Minibinder changes against a dinitrogenase cofactor biosynthesis domain

The target was a dinitrogenase iron-molybdenum cofactor biosynthesis domain-containing protein from Nitrososphaerota, possibly just one domain of it. The binder was a 92-residue minibinder.

Target sequence: MKDEILIDYVRIAVASDGKKGLEDVVSHVFGRAKTFTIIEIEDDHVKEVKVIENPGIKYRYGCGPIAVKTLVDLGVNVVIASEFGPSVSTILEQHGIKRHKSRSGLKIKDALKEFLTSSST

Starting binder sequence: SKSAMKRAVARLARAQWAALESSPEVHRLPPSEKRRLLVSTMKDMLGAFLEEQGVEFDEDEGLSLEELEERAEEKDPPGEGFSDFVSRIFPN

In silico complex, binder last:
């Protein structure tokens, strides 16, 4: 906590279909989301919000695995989506990434508050 | 080679089945649904590998697992290939 920030970051990816950040809504299914809204939490405070395109969306077969690989490479700890495909669920579990099920159409800011409340109790 | 690809496919199938059987959420599914999950995962991995190799698929194309394996065998480079691709996605 002196020169470098050695704190536990939680990096959350929310399945989304636009680029509105926290004002966007949760997409229907993780693997078919057009974008991921990446939220960095530091000491229960939103530090950064950025949106990336889902590189898996262009793939006919590999949408899910490629999406997960992308999030793994970004150091994501938690994924929020309305639904998770079975292969995606298995891959996320193998990488120790927590899945938080939310509702399609809920605003990302509300889904985030829901997750943080359920985590910190 | 075809032999190396077949071994990599078999290894992935065994590892994925073990993962399905050990998952708290998935192991309770009916066996037929777990088999469908396995096939779906295998197709996803082979298709993703092929797409990384530059193969394009038609929008309406529904290839079987066997068809995807055959195409992957033709594209599997020596030294690297499907086995290395699988290792990047599944860290076991």

The site on the target comprised a loop (Y59, R60, Y61), two helical stretches (G62, P65, I66 and K69; P86, S87, S89, T90, I91, E93, Q94 and H95) and R99 on a strand. Every structure and binding effect described here was predicted by computer, and none was measured. Changes always refer to binder residues, and each mutant was made from the running best and compared with it.

Mutant 1. F57→H was predicted to weaken binding. In the starting design, this loop phenylalanine lay against the target's Y61. Histidine is smaller and more polar, so it may have been a poorer partner for the tyrosine ring, although the mutant could not be placed reliably on the target. The change was dropped.

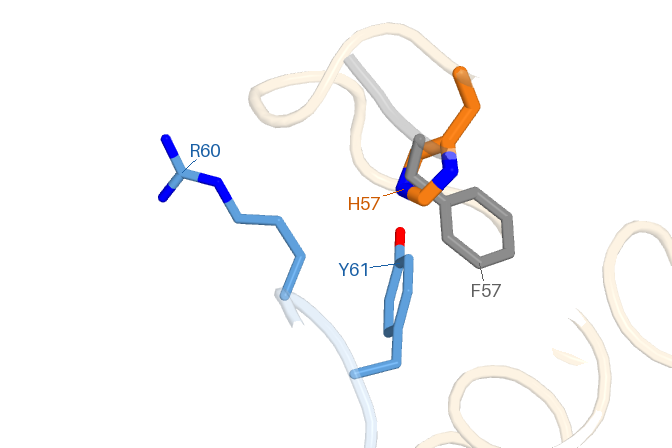
F57→H beside target R60 and Y61, with the old side chain gray, the new one orange and target residues blue. In every panel, a dashed line is a polar contact in that particular model; the text follows the consensus of the predictions, so the two can differ.

Mutant 2. With L68→V, the modelled interaction got weaker. L68, in helix 3, was another of the binder's hydrophobic contacts with target Y61. Valine is one carbon shorter and may have fallen short of the ring, but the complex was too uncertain to show this. Leucine stayed.

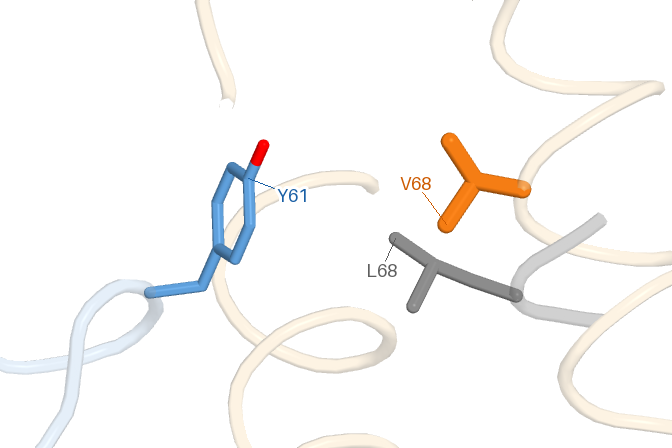
L68→V next to target Y61.

Mutant 3. L68→Y/R88→L was predicted to bind far worse and was discarded. Tyrosine put a bulky ring where leucine had met target Y61, while the helix 4 change removed a positive charge near target K69. Crowding at position 68 could have outweighed any relief of repulsion, but no dependable pose emerged and the two effects could not be separated.

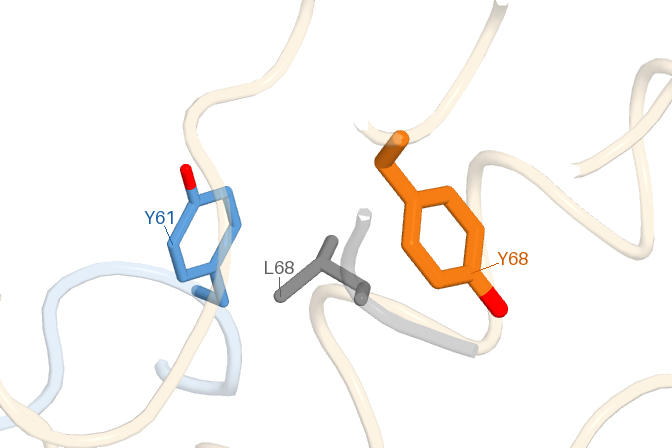
L68→Y near target Y61, with the mutant laid onto the earlier design's pose.

Mutant 4. E25→Q/A48→Q was predicted to diminish binding. The binder's loop residue E25 had formed a salt bridge with target R99 while sitting near the like-charged target E93, and a neutral glutamine would remove both attraction and repulsion. A48, in helix 2, had rested on target I66, where a longer polar side chain might not fit. The mutant's position on the target was unresolved, and neither change was kept.

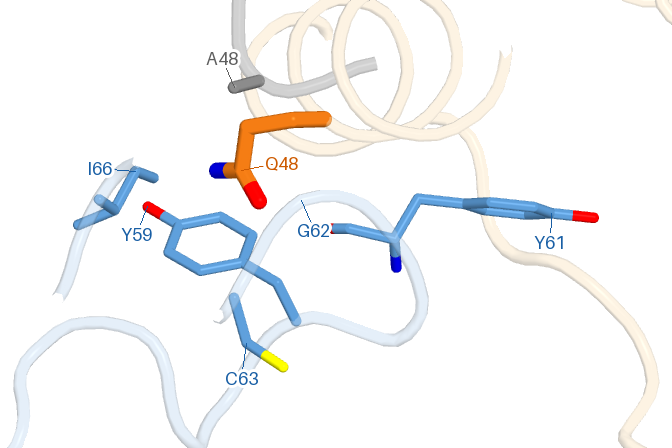
A48→Q among target Y59, Y61, G62, C63 and I66.

Mutant 5. K43→R/E52→L was predicted to bind more tightly. Both positions lay in helix 2. E52 had only grazed target I66, whereas leucine packed against it, a plausible gain from matching two hydrophobic side chains. R43 made less contact with target Y61 than the lysine had. Elsewhere, binder Q16 gained a hydrogen bond to target T90, and binder E51 gained contact with target R60 and a hydrogen bond to the Y61 backbone, while binder A48 lost its packing on I66. Neither change was tested alone, and the pair became the running best.

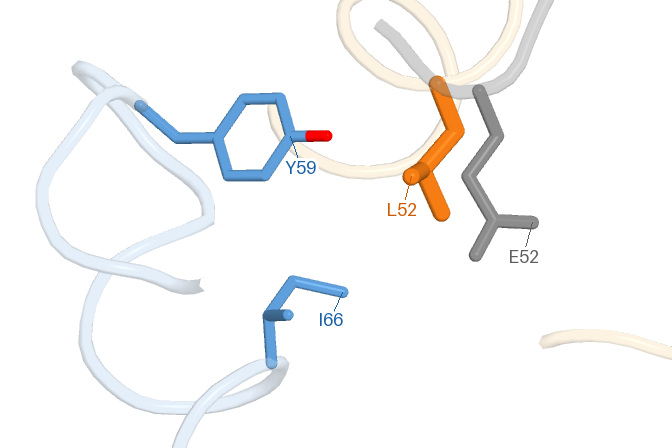
E52→L with target Y59 and I66.

Mutant 6. The modelled interaction got weaker with E59→Y. The backbone of this binder loop residue had hydrogen-bonded to target R60, which the tyrosine hardly reached. Binder E51 also lost its packing on target Y61 and its bond to the target G62 backbone, and binder L52 came off target I66. A new side chain can evidently disturb a backbone contact, perhaps by shifting the loop. Glutamate was retained.

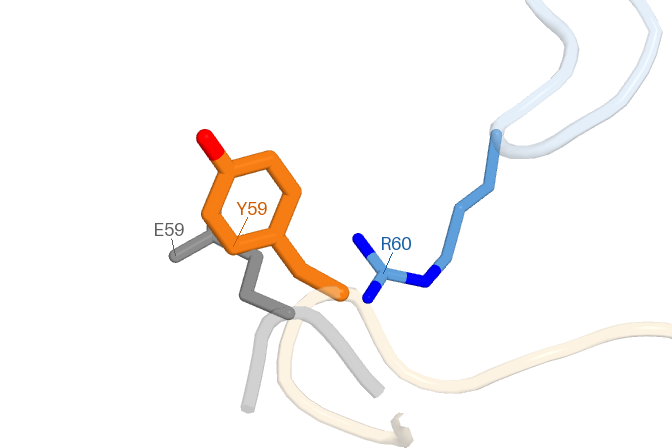
E59→Y beside target R60.

Mutant 7. E25→K/L68→F was predicted to bind far more weakly and was set aside. Lysine reversed the charge facing target E93 and R99, and phenylalanine enlarged the side chain against target Y61. With no trustworthy model of the complex, the cause remained open, though a third loss involving L68 suggested that leucine was hard to replace.

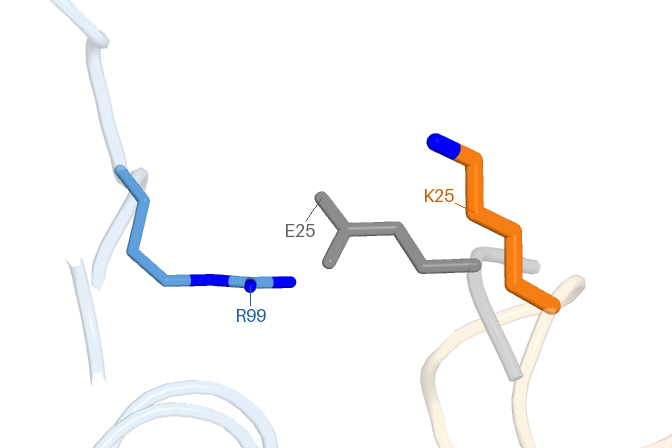
E25→K near target R99, with the mutant superimposed on the earlier design's pose.

Mutant 8. D58→Q/L63→I was predicted to weaken binding greatly. These binder loop residues had made only light contact with target R60 and Y61, respectively, which did not explain so large a loss. Removing the aspartate or moving the leucine's branch nearer the backbone might have altered the loop's shape, but the pose was uncertain. Both changes were dropped.

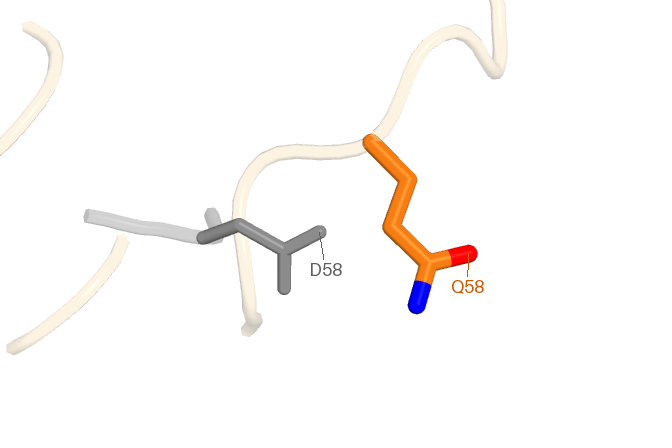
D58→Q, with the mutant laid onto the earlier design's pose and no target residue close enough to draw.

Mutant 9. L52→F/R88→K was predicted to bind worse. Phenylalanine packed on target I66 as leucine had, but the shorter lysine only brushed target K69, against which the arginine had lain in the running best. Binder E51 also lost its packing on target Y61. The larger ring brought no evident benefit, though either change could have caused the loss, and neither was kept.

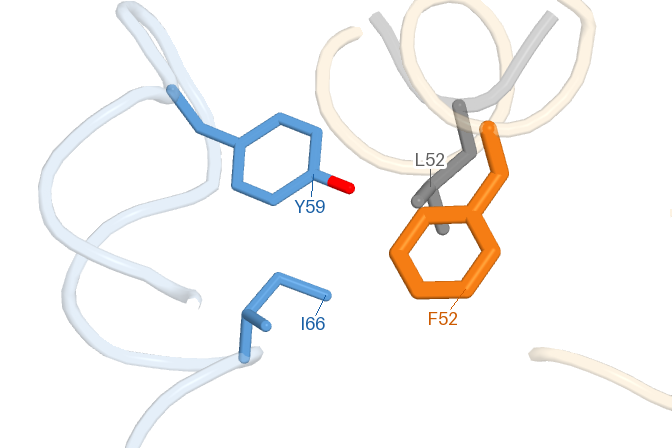
L52→F with target Y59 and I66.

Mutant 10. For L37→N/L68→D, the modelled interaction got much weaker. L37, in helix 2, had covered target P86, and L68 had lain against target Y61. Both hydrophobic side chains became shorter and polar, and burying an aspartate's charge would be especially costly. This remained an inference, since no reliable binding arrangement was found. Both leucines stayed.

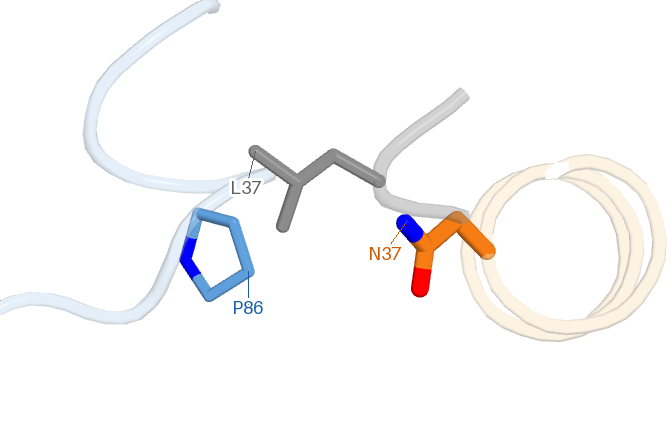
L37→N next to target P86.

Mutant 11. A48→S/D58→T was predicted to diminish binding sharply and was rejected. A48 had lightly touched target Y61 and G62, and D58 had skimmed target R60. Serine favors a helix less than alanine does, and threonine removed a negative charge near the arginine. Either might have mattered, but the slight old contacts and an unresolved new pose did not explain the result.

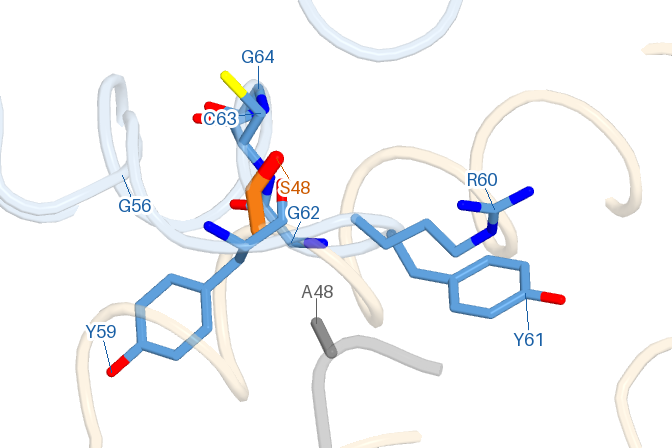
A48→S with target G56 and Y59 through G64, with the mutant overlaid on the earlier design's pose.

Mutant 12. A48→D/D60→Y was predicted to bind far worse. Aspartate brought a charge close to target Y61 and G62, while binder loop residue D60 had had no stable target contact to lose. The complex could not be modelled with confidence, and the pair was dropped. All three polar replacements of A48 had accompanied losses, suggesting a preference for a small nonpolar residue, although each came with a second change.

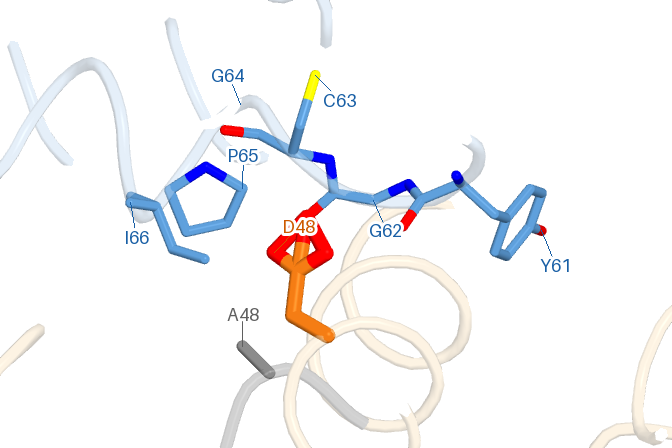
A48→D beside target residues Y61 through I66.

Mutant 13. I89→H left predicted binding about the same. The helix 4 isoleucine had packed on target K69 and I91 and hydrogen-bonded through its backbone to H95. Histidine kept only the I91 contact. Binder A19, S23 and T41 lost contacts with target Q94, E93 and S87, respectively, while binder A48 gained packing on target P65 and binder L63 a backbone bond to target Y61. The gains may have offset the losses, and the running best kept isoleucine.

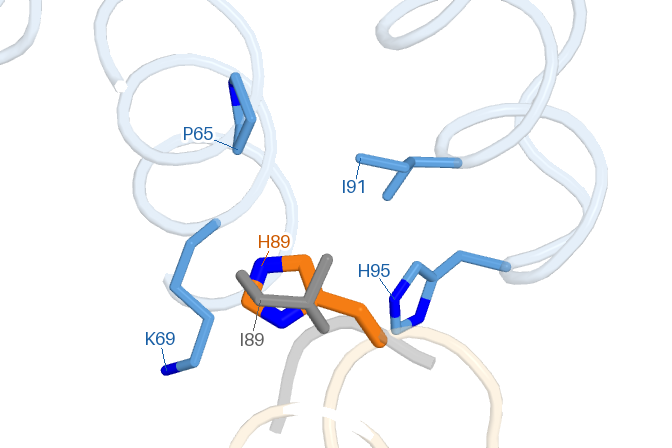
I89→H among target P65, K69, I91 and H95.

Mutant 14. E25→R was predicted to boost binding greatly. Glutamate had paired with target R99 at the price of sitting near target E93. Arginine reversed that arrangement, forming a salt bridge with E93 and accepting a like charge near R99, and it also packed on target S89 and hydrogen-bonded to T90. Binder Q16 moved its hydrogen bond from target T90 to Q94, and binder D44 gained packing on target S87 as binder T41 lost its bond there. Arginine's reach and multiple hydrogen-bond donors probably helped. Lysine had appeared only alongside L68→F, so whether positive charge alone would suffice was unknown. This mutant became the running best.

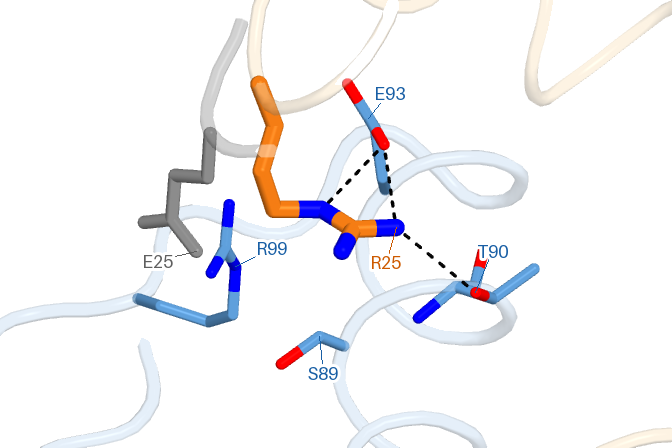
E25→R with target S89, T90, E93 and R99.

Mutant 15. A15→R/R88→D was predicted to strengthen binding. Position 15, in helix 1, had no lasting target contact before or after. R88 had packed against target K69, whereas D88 hydrogen-bonded to it through its own backbone, and binder F57 lost its packing on target R60. An acidic residue plausibly suited the neighboring lysine better, although no salt bridge appeared and a contribution from R15 could not be excluded. Both changes were carried forward.

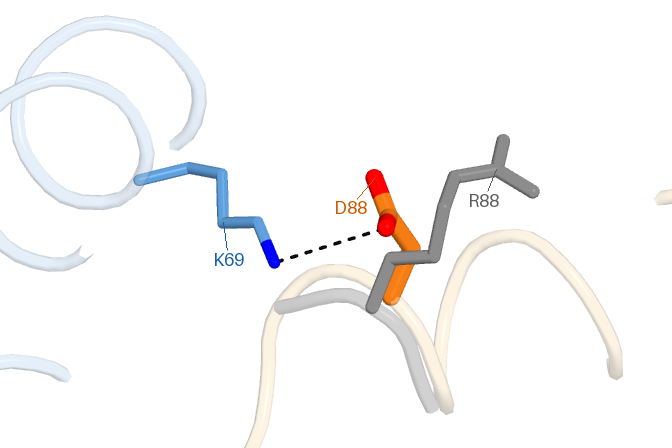
R88→D beside target K69.

Mutant 16. With A19→E/G79→A, the modelled interaction got far weaker. In helix 1, glutamate packed on target Q94, which alanine had only grazed, while loop position 79 made no steady contact either way. Binder T41 gained a hydrogen bond to target S87 and binder D58 a backbone bond to target R60. However, binder D44 lost both its bond and its packing with S87, and binder E51 its packing on target Y61. The glutamate may have displaced the binder, or losing glycine may have strained the loop. The pair was discarded.

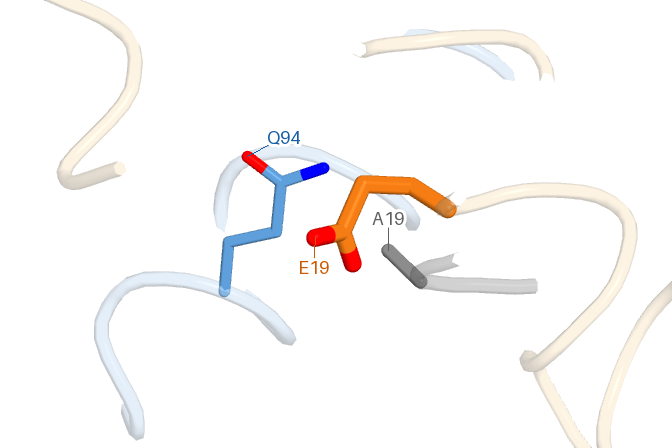
A19→E next to target Q94.

Mutant 17. G62→N/R71→E was predicted to bind much more weakly and was not kept. Binder loop position 62 lightly touched target R60 and Y61 as either residue, and position 71, in helix 3, had no consistent target contact. The contacts therefore offered no explanation, and the cause may have lain in the binder's own fold or charge.

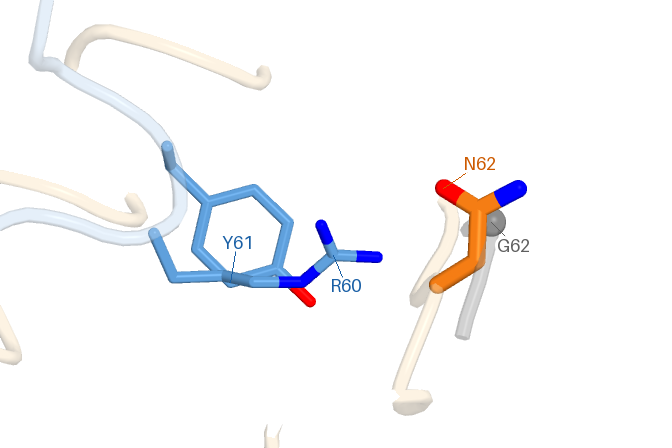
Binder G62→N near target R60 and Y61.

Mutant 18. A19→E/F90→L was predicted to bind far worse. F90, in the binder's terminal loop, had packed on target I91 and Q94, and leucine offered less surface to cover them. Glutamate again replaced the alanine beside Q94. No convincing pose was obtained, and the pair was dropped. Two large losses cast suspicion on A19→E without isolating it.

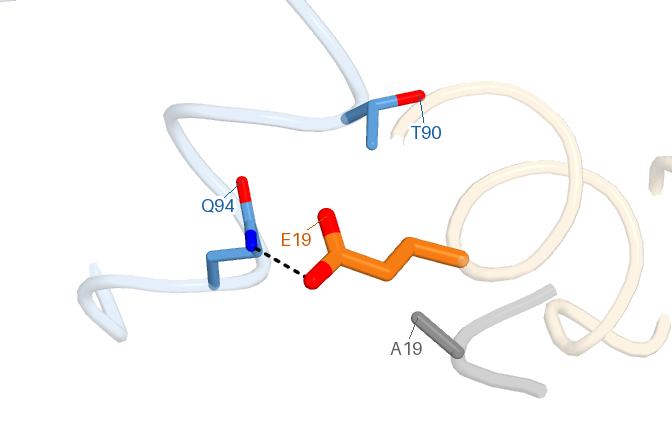
A19→E with target T90 and Q94.

The overall best was mutant 15, carrying A15→R/E25→R/K43→R/E52→L/R88→D. It was predicted to bind far more tightly than the starting design, and its interface was modelled with confidence.

Final binder sequence: SKSAMKRAVARLARRQWAALESSPRVHRLPPSEKRRLLVSTMRDMLGAFLELQGVEFDEDEGLSLEELEERAEEKDPPGEGFSDFVSDIFPN

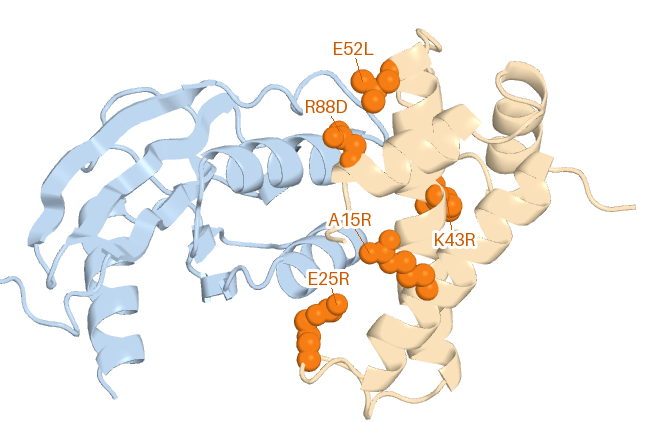
The final complex, with the target pale blue, the binder pale orange and side chains that differ from the start shown as orange spheres.

The predictions favored a binder that held the target's Y59–G62 stretch with both packing and hydrogen bonds. Binder F57 and L68 lay against target Y61, E51 bonded to the target backbone, and the backbones of binder E59, E61 and L63 bonded to target R60 or Y61. Hydrophobic side chains covered the rest: binder L37 on target P86, M45 on P65, F85 on I66, and L52, in the final model, on Y59. Binder I89, F90 and P91 together covered target I91, Q94 and H95, with histidine tolerated at position 89.

Among polar contacts, the clearest predicted preference was for arginine at binder position 25, reaching target S89, T90 and E93. Aspartate at binder position 88, beside target K69, was favored only as part of a pair, as was leucine at 52. The predictions argued against shortening L68, putting histidine at 57 or putting tyrosine at 59. Less certainly, because the changes came in pairs, they disfavored aromatic or charged residues at 68, polar residues at 37 or 48, glutamate at 19, and other changes in the binder's 57–63 loop, even where target contact was slight.